# Designing a minibinder for a 14-3-3 domain protein

The target is a 14-3-3 domain-containing protein from Bdelloidea, a group of microscopic rotifers. Proteins of this family are well known for gripping phosphorylated partners in a helical groove. Everything below, structures and binding effects alike, is computed, not measured.

Target sequence: MDEVFMKASLCYLTNRCDEGFELINLSIKSSNNDIYLNWEEEEVFCLISMNIIEKRFQSWIRLNRILVKTDHFKKRQSIKIYIKIILNEINLYSKNIFLLINKYLLKPSISVHLRIFYLKIQGDIHFLLSQTSISEKKLEHMHSSLNFYNQSLEICYHHAFYQLLLSITYNKALVLQFLFFFFLFI

Starting binder: MKKLLKKIADEIYKEVIEVAKKRGDNVEEVEKEVKEVLAIAYETDDDDDDDIYLILFALDRYGYKGDRRR

This is the structural model for those sequences.
């Protein structure tokens, strides 16, 4: 495993994924499109990328709960400022992950398993972005999520990756459920 | 919400097993692997809406590790 990805793996194991992601990001972007990750390095990239999004999404949920319970005007304004910061971070990291995948990592030569997984991750991120969005933007993200899940499943059905098949199919079912609720309450 | 999530997980489990049957794979082996992933969905005791997202990410992580072991 490359030294940069070894350090990033240690960052993941010690709950320092922001630092780990920056190491990977700089390494990939400095490669002049010649980077070829082995499966261990691809795993580190995927785990760190999902972690930095997931923890911010959980922070967004917690801040909204605190906001609902808070009556003090100044305290509410401080919470709203932090919510905007978290949302901006989610959007910026999401765009960066999409760029890394689509410009550098999603090559014709990668394994079928990894291709399925890069498509699934993009579906997952769009699903999360739909949850922090409203109105037309929320709907756009739900449809993007489904599009990526469907592309992933189109490939996955031809292979014996049953845990991955379960995971993708379950996440797709959740998006469809939220789409049903979205149209029910319009 | 937790009840709805468990129902969805059960339905998806059945779909995955049917795919394995159609492909002629070892159903008992597939059931064992897939049940490991579902265990996370059934361990959560909270009825909070946040659990839907924790289950989402937990299933994602098992997708990585399960395939690596093969």
């Amino acid at each position: 495993m490359d030294e940069v990805f070894m350090k990033a793996s240690l960052c993941y194991l010690t709950n320092r994924c922001d630092e780990g992601f920056e190491l990977i990001n700089l390494s990939i972007k400095s490669s002049n499109n010649d980077i070829y990750l082995n499966w261990e390095e691809e795993e580190v990239f995927c785990l760190i990328s999902m972690n930095i999004i997931e923890k911010r999404f959980q922070s967004w949920i917690r801040l909204n709960r605190i906001l609902v319970k808070t009556d003090h005007f100044k305290k509410r304004q401080s919470i709203k400022i932090y919510i905007k910061i978290i949302l901006n971070e989610i959007n910026l990291y999401s765009k960066n992950i999409f760029l890394l995948i689509n410009k550098y990592l999603l090559k014709p030569s990668i394994s079928v398993h990894l291709r399925i997984f890069y498509l699934k991750i993009q579906g997952d991120i769009h699903f999360l972005l739909s949850q922090t969005s409203i109105s037309e933007k929320k709907l756009e993200h739900m449809h993007s999520s489904l599009n990526f899940y469907n592309q992933s499943l189109e490939i996955c059905y031809h292979h014996a990756f049953y845990q991955l098949l379960l995971s993708i199919t379950y996440n797709k079912a959740l998006v469809l459920q939220f789409l049903f609720f979205f149209f029910l309450f319009i | 919400m937790k009840k709805l999530l468990k129902k969805i997980a059960d339905e998806i489990y059945k779909e995955v097993i049917e795919v394995a049957k159609k492909r002629g794979d070892n159903v008992e082996e597939v059931e064992k692997e897939v049940k490991e992933v579902l265990a996370i969905a059934y361990e959560t005791d909270d009825d909070d809406d946040d659990d839907i997202y924790l289950i989402l990410f937990a299933l994602d992580r098992y997708g990585y590790k399960g395939d690596r072991r093969r």

The binder is a 70-residue bundle of three helices, and all three touch the target. Helix 1 lays a greasy stripe (L4, I8, A9, I12, V16, V19) along target residues such as Q177, Y170, L166 and L165. Near its end, R23 hydrogen-bonds to the backbone of H158 and to Y162. Helix 2 adds V30, V34, V37 and L38 around Y162 and L166, with E33 beside Q163. An acidic loop follows, where D48 and D50 form salt bridges with the target's R65. Helix 3 brings aromatic and charged residues: Y53 near F57, I61 and Q131, F57 near M50, E54 and L128, D60 paired with K120, and Y64 against F117.

Each step below changes the running best, which at first is this starting design.

## Helix 2 beside Q163

Step one is E33T, on helix 2. What E33T does to binding, by prediction, is weaken it severely. In the running best, E33 rests against the target's Q163, and its backbone hydrogen-bonds to that residue. The model finds no reliable placement for the threonine variant, so there are no new contacts to compare. Threonine is shorter and uncharged, but the old contacts alone don't explain so large a loss. E33 stays.

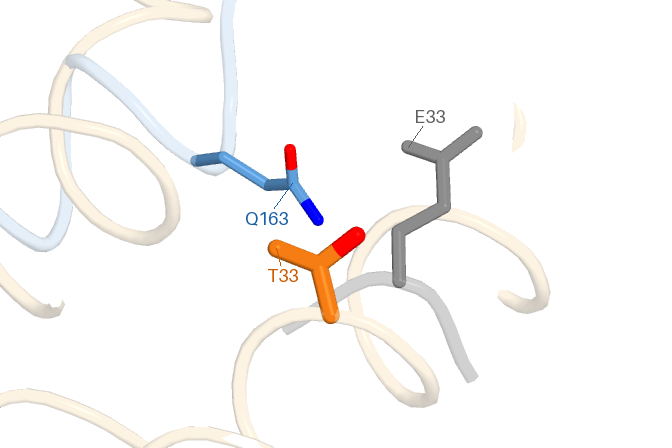
Close-up of E33T laid onto the earlier design's pose, with the old side chain in gray, the new one in orange and the target's Q163 in blue. In every panel, a dashed line is a polar contact in that particular model; some don't hold up in repeat predictions, and the text doesn't count them.

Step two is E33F, at the same position. The E33F variant's predicted grip on the target is far looser than before. Here a large aromatic ring replaces the acid next to Q163, and again the model settles on no trustworthy pose. Threonine and phenylalanine differ greatly in size but both remove the negative charge, so the charge may matter here, though no charged target partner is seen. E33 stays.

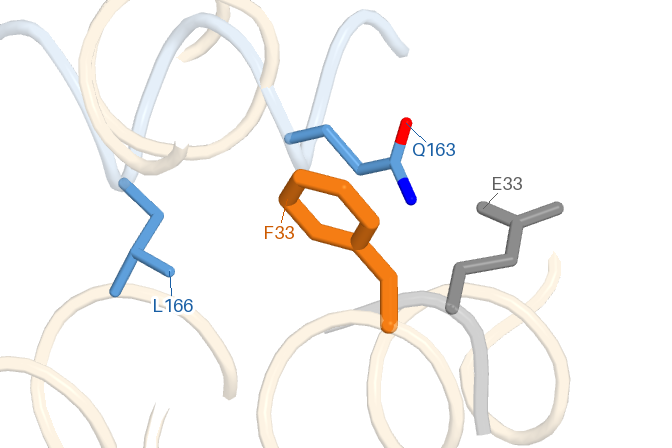
Close-up of E33F laid onto the earlier design's pose, near the target's Q163 and L166.

## Position 64 and the helices behind it

Step three is Y64F, near the end of helix 3. The Y64F variant binds the target better, probably. Y64 leans on the target's F117; F64 keeps that contact and adds E43 and C46. Elsewhere, the binder's R69 gains a hydrogen bond to the backbone of A160, while R68 lets go of W39. Losing the polar hydroxyl probably suits a ring set against F117 and C46. The running best now carries F64.

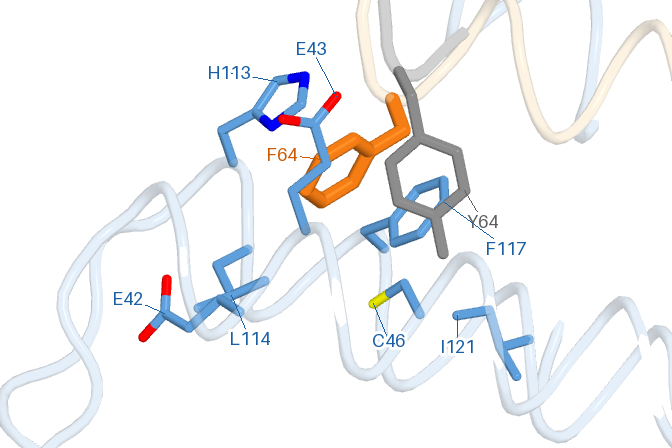
Close-up of Y64F among target residues E42, E43, C46, H113, L114, F117 and I121.

Step four combines I12Y on helix 1, L38H on helix 2 and F64Y, which restores the original tyrosine. For this variant, binding to the target probably deteriorates, and by a wide margin. Before the change, I12 sits against L166, T169, Y170 and A173, L38 against L166, and F64 against E43, C46 and F117. The model offers no dependable pose afterward. Bulk at 12 and a polar ring at 38 could both disturb a greasy surface, but the three substitutions can't be told apart. None is kept.

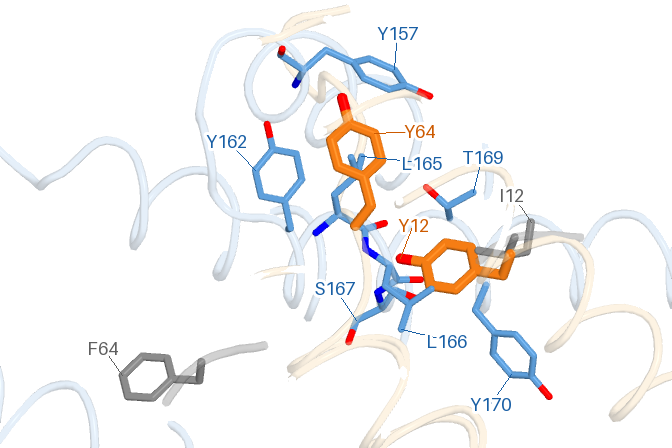
Close-up of F64Y and I12Y laid onto the earlier design's pose, with target residues Y157, Y162, L165, L166, S167, T169 and Y170.

## The acidic loop and the middle of helix 1

Step five is D49E, in the loop between helices 2 and 3. Predicted binding of this binder to the target, given D49E, drops sharply. D49 only grazes the target's R65, and glutamate has the same charge on a longer side chain. No reliable pose emerges for the variant. The contacts don't explain why so modest a change costs so much. D49 remains.

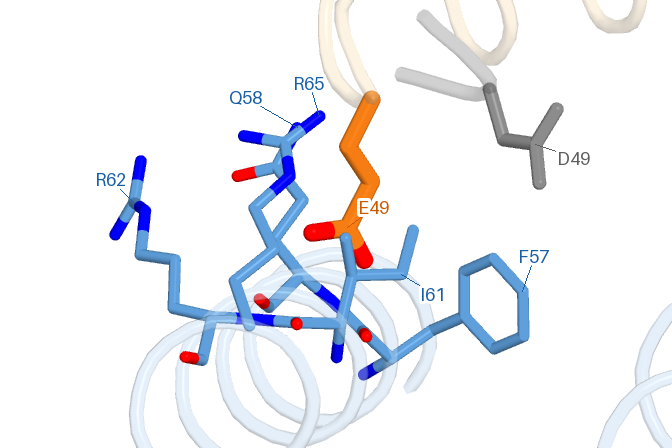
Close-up of D49E laid onto the earlier design's pose, near target residues F57, Q58, I61, R62 and R65.

Step six is I12A, on the face of helix 1 turned toward the target. Predicted binding after I12A is stronger. The isoleucine reaches L166, T169, Y170 and A173; the alanine keeps only T169 and Y170. Nearby, the binder's E15 comes to rest on T169, while R23 loses its packing against Y162. Contacts at the position itself shrink, so they don't account for the gain; a smaller side chain may simply relieve crowding. A12 joins F64 in the running best.

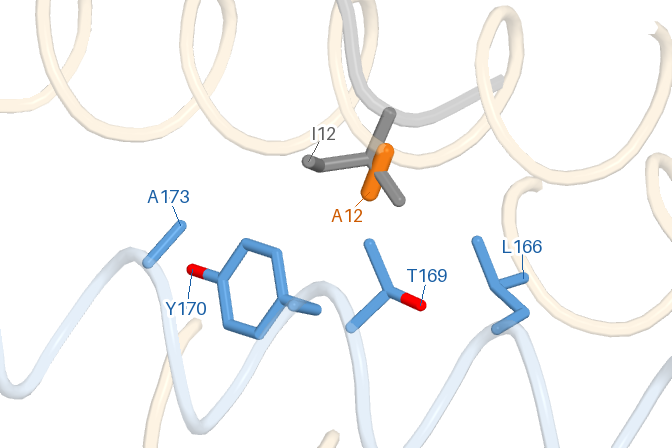
Close-up of I12A near target residues L166, T169, Y170 and A173.

## Helix 3 facing K120

Step seven pairs D60N, on helix 3, with R70K, at the binder's last residue. What D60N and R70K do to binding, as modelled, is leave it about as is. D60 forms a salt bridge with the target's K120 but sits close to the like charges of E54 and D124. N60 swaps the salt bridge for a hydrogen bond to K120. K70 hydrogen-bonds to the backbone of A160, where R70 had made only light contact with W39 and F161. R68 also gains a salt bridge with E42. Giving up an attraction along with two repulsions may roughly cancel out. The running best keeps D60 and R70.

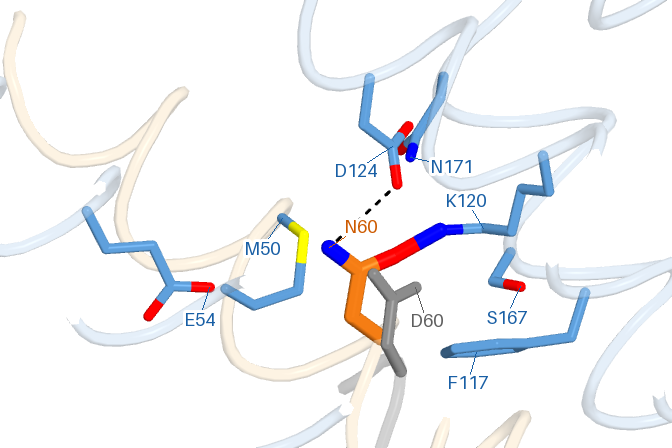
Close-up of D60N near target residues M50, E54, F117, K120, D124, S167 and N171.

## Valine 16 at the center of helix 1

Step eight is V16A, in the middle of helix 1. The V16A variant's predicted grip on the target is much looser than before. V16 nestles against Y162, L165 and L166. The alanine holds no lasting contact with the target, and the whole binder moves to a different pose. Trimming this greasy side chain probably removes part of what anchors the helix. V16 stays.

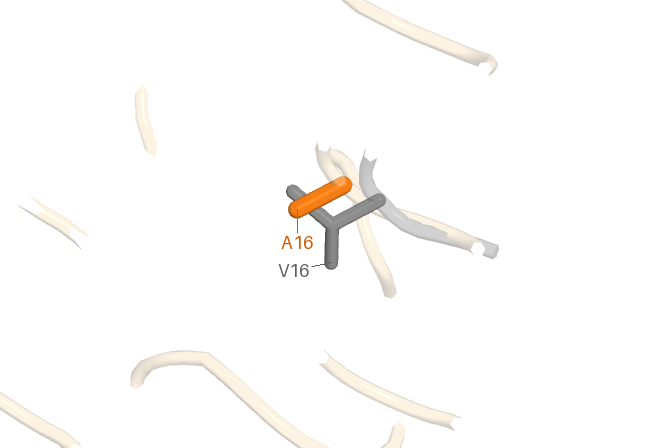
Close-up of V16A with the old binder laid onto the new pose, where no target residue is close enough to be drawn.

Step nine repeats V16A and adds V37F on helix 2 and F64L on helix 3. This triple variant binds the target far worse, probably. The pose shifts again, and A16 and L64 have no stable target contacts. F37 ends up somewhere new, against Y82 and I85, with its backbone hydrogen-bonded to Y82. V16A alone was already costly, so this step says little about V37F or F64L. All three are dropped.

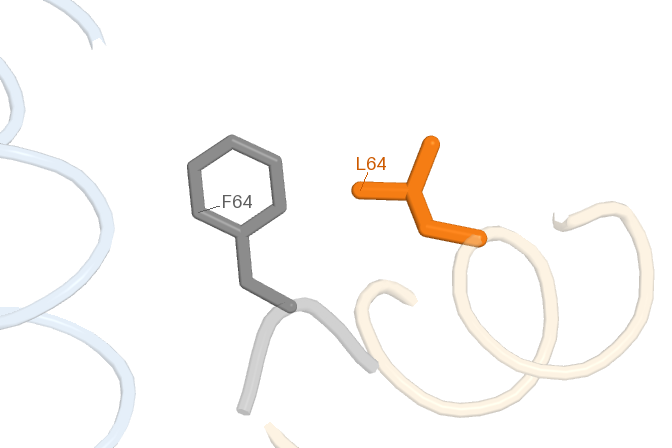
Close-up of F64L with the old binder laid onto the new pose, where no target residue is close enough to be drawn.

## Small contacts along the three helices

Step ten is G63A, on helix 3. For the G63A variant, binding to the target probably persists almost unchanged. G63 lightly brushes H113, Q163 and L164, while A63 sits more firmly against Q163 and L164. One methyl group adds little surface, which fits the flat result. The running best keeps G63.

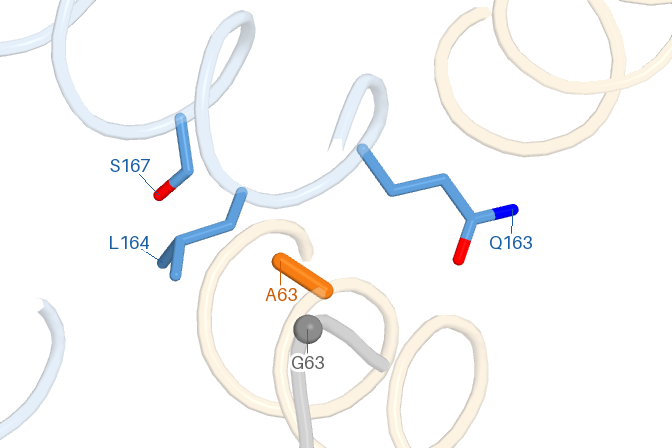
Close-up of G63A near target residues Q163, L164 and S167.

Step eleven is L4M, near the start of helix 1. Predicted binding of this binder to the target, given L4M, stays about level. Leucine and methionine both rest on Q177 and F181. Both are greasy and of similar size, so an even result is unsurprising. L4 is kept.

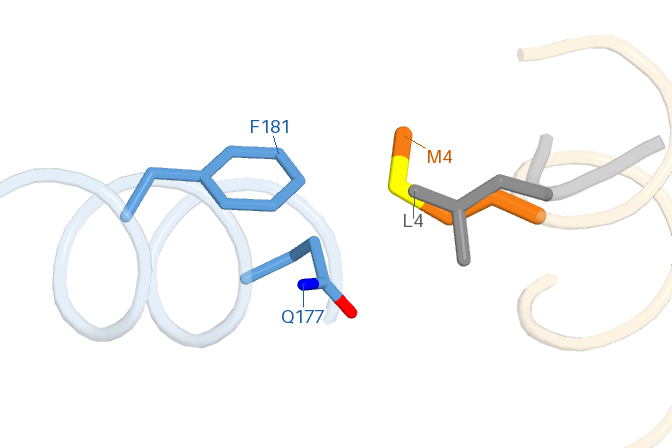
Close-up of L4M near target residues Q177 and F181.

Step twelve joins A9Y and A20E on helix 1 with V34I on helix 2. Predicted binding after these three substitutions is far weaker. A9 touches Y170, while A20 and V34 both touch Y162. The model finds no convincing pose for the variant. The tyrosine and glutamate are much larger than the alanines they replace and may not fit, but nothing here separates them from V34I. All three positions revert.

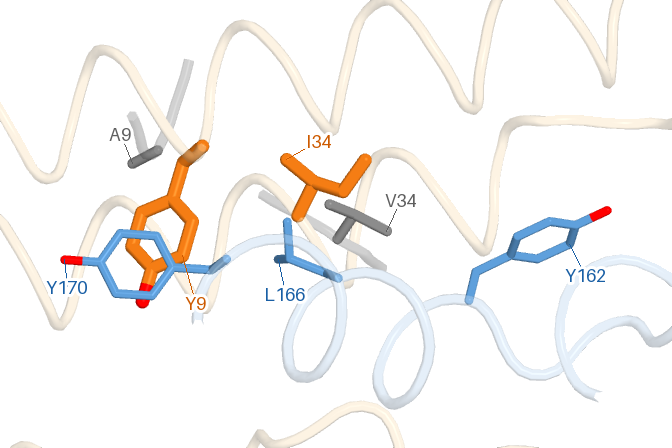
Close-up of V34I and A9Y laid onto the earlier design's pose, near target residues Y162, L166 and Y170.

## The aromatic pocket under helix 3

Step thirteen is D60N alone. What D60N does to binding, by prediction, is leave it roughly as is, just as it did alongside R70K. The salt bridge with K120 becomes hydrogen bonds to K120 and D124. An uncharged amide can sit beside either charge, which may offset the lost salt bridge. D60 stays for now.

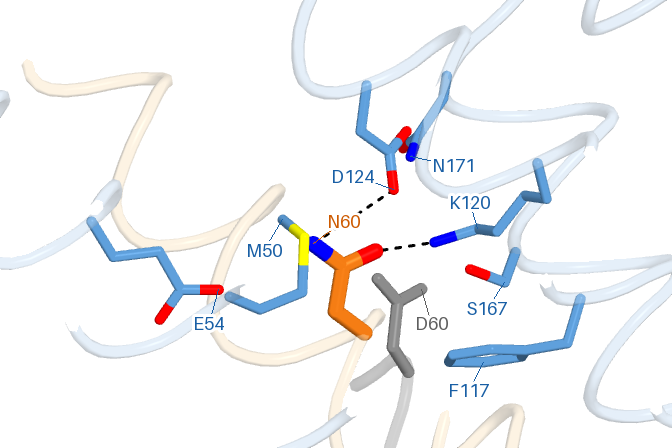
Close-up of D60N by itself, near target residues M50, E54, F117, K120, D124, S167 and N171.

Step fourteen brings D60N together with L56F, one turn earlier on helix 3. The double variant's predicted grip on the target is tighter than before. L56 only skims N171, whereas F56 fills in against D124, F127, L128, N171 and L174. N60 hydrogen-bonds to K120, S167 and N171. R68 gains a salt bridge with E43, though V37 loses L166. Since D60N alone changed little, the gain points to the larger ring at 56, or to the pairing. Both substitutions enter the running best.

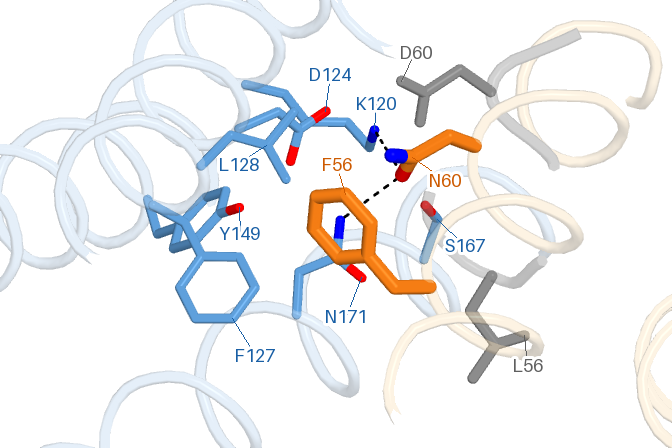
Close-up of L56F and D60N near target residues K120, D124, F127, L128, Y149, S167 and N171.

## Helix 2, the loop and helix 3 together

Step fifteen combines V37F on helix 2, D49I in the loop and G63A on helix 3. This triple variant binds the target better, probably. V37 touches Q163; F37 touches Q163 and L166. D49 gives up a salt bridge with R65, and I49 makes only faint contact with E54 and Q58. Neighboring D48 now forms a salt bridge with R62, and D50 leans on I61. A63 lies lightly near F117, L164 and S167. Some hydrogen bonds disappear, including those from the backbones of E33 and G66 to Q163. Extra greasy surface at 37 may help, but the three effects aren't separated. All three are carried forward.

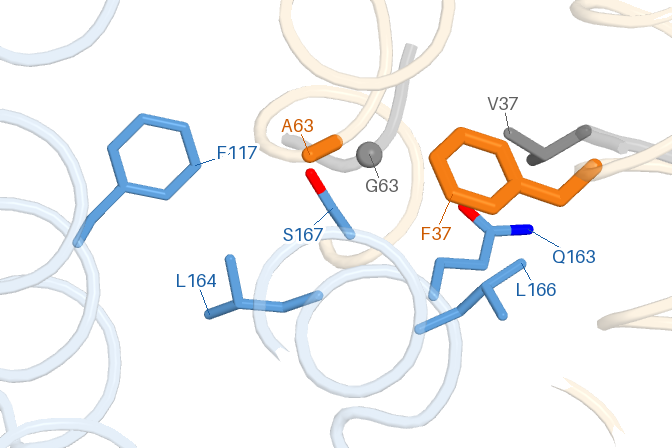
Close-up of G63A and V37F near target residues F117, Q163, L164, L166 and S167.

Step sixteen pairs D48S, in the loop, with F57W, on helix 3. For this variant, binding to the target probably deteriorates, and heavily. S48 has no steady contact, so the salt bridge with R62 is gone. The binder's F57 rests on the target's E54, F57 and L128; W57 keeps E54 and L128, adds M50 and I53, and loses the target's F57. The lost charge pair is a plausible cost, but the tryptophan's share is unknown. Neither is kept.

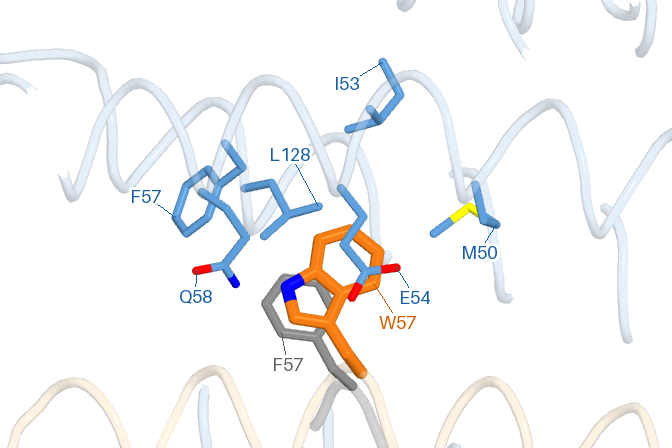
Close-up of F57W near target residues M50, I53, E54, F57, Q58 and L128.

Step seventeen pairs L38F, on helix 2, with I49N, in the loop. Predicted binding of this binder to the target, given L38F and I49N, drops. F38 keeps L166 and adds Y170, while N49 loses the faint touch I49 had with E54 and Q58. E15 even gains a hydrogen bond to Y157. The contacts don't account for the decline. L38 and I49 stay.

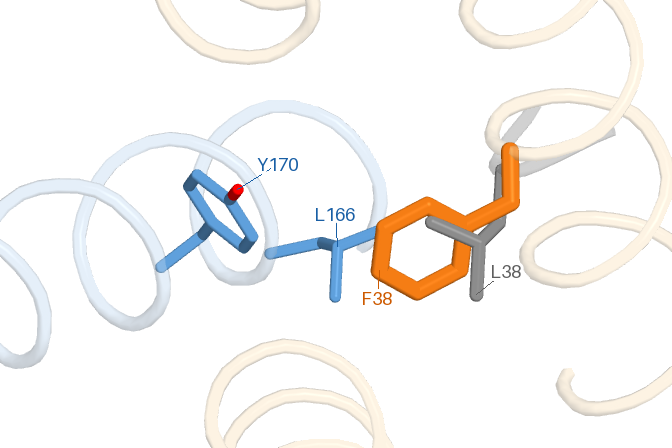
Close-up of L38F near target residues L166 and Y170.

## The finished binder

The overall best is the design from step fifteen, which carries I12A, V37F, D49I, L56F, D60N, G63A and Y64F. Its predicted binding is far stronger than the starting design's.

Final binder: MKKLLKKIADEAYKEVIEVAKKRGDNVEEVEKEVKEFLAIAYETDDDDIDDIYLIFFALNRYAFKGDRRR

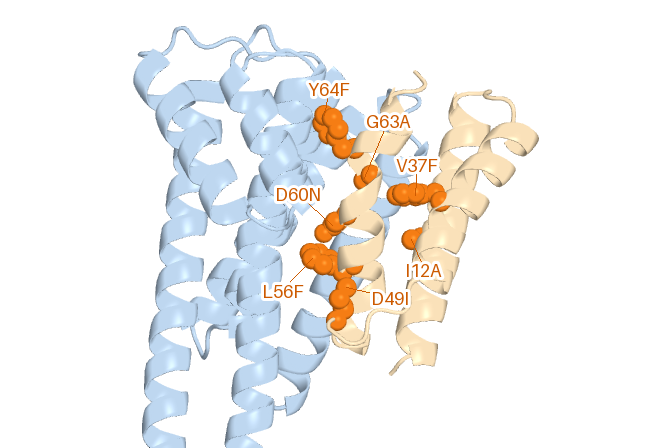
The whole final complex, with the target in pale blue, the binder in pale orange and the side chains that differ from the start shown as orange spheres.

## What this target wants from a binder

The predictions favor a greasy helix 1 of carefully chosen size. V16 should stay a valine against Y162, L165 and L166, since alanine there is costly by itself. Position 12 does better with alanine than isoleucine, and position 4 accepts leucine or methionine.

On helix 3, the predictions favor aromatic rings facing the target's own aromatic and greasy residues. Phenylalanine beats tyrosine at 64, beside F117 and C46. Phenylalanine at 56 probably helps too, by reaching F127, L128 and L174, though it was tested only with D60N. Position 60 tolerates aspartate or asparagine next to K120.

Helix 2 seems to want glutamate at 33, because both replacements fail badly in the predictions, for reasons the contacts leave open. Phenylalanine at 37 belongs to a successful combination but is unproven alone. Leucine at 38 is the safer choice, as both changes there came in losing combinations.

In the loop, acids at 48 and 50 can pair with the target's R62 and R65, so removing them looks risky. Position 49 is harder to read: glutamate hurts, while isoleucine appears in a winning combination.

The changes to avoid are trimming V16, replacing E33 and, more tentatively, putting bulky or charged side chains where A9 and A20 sit close to the target.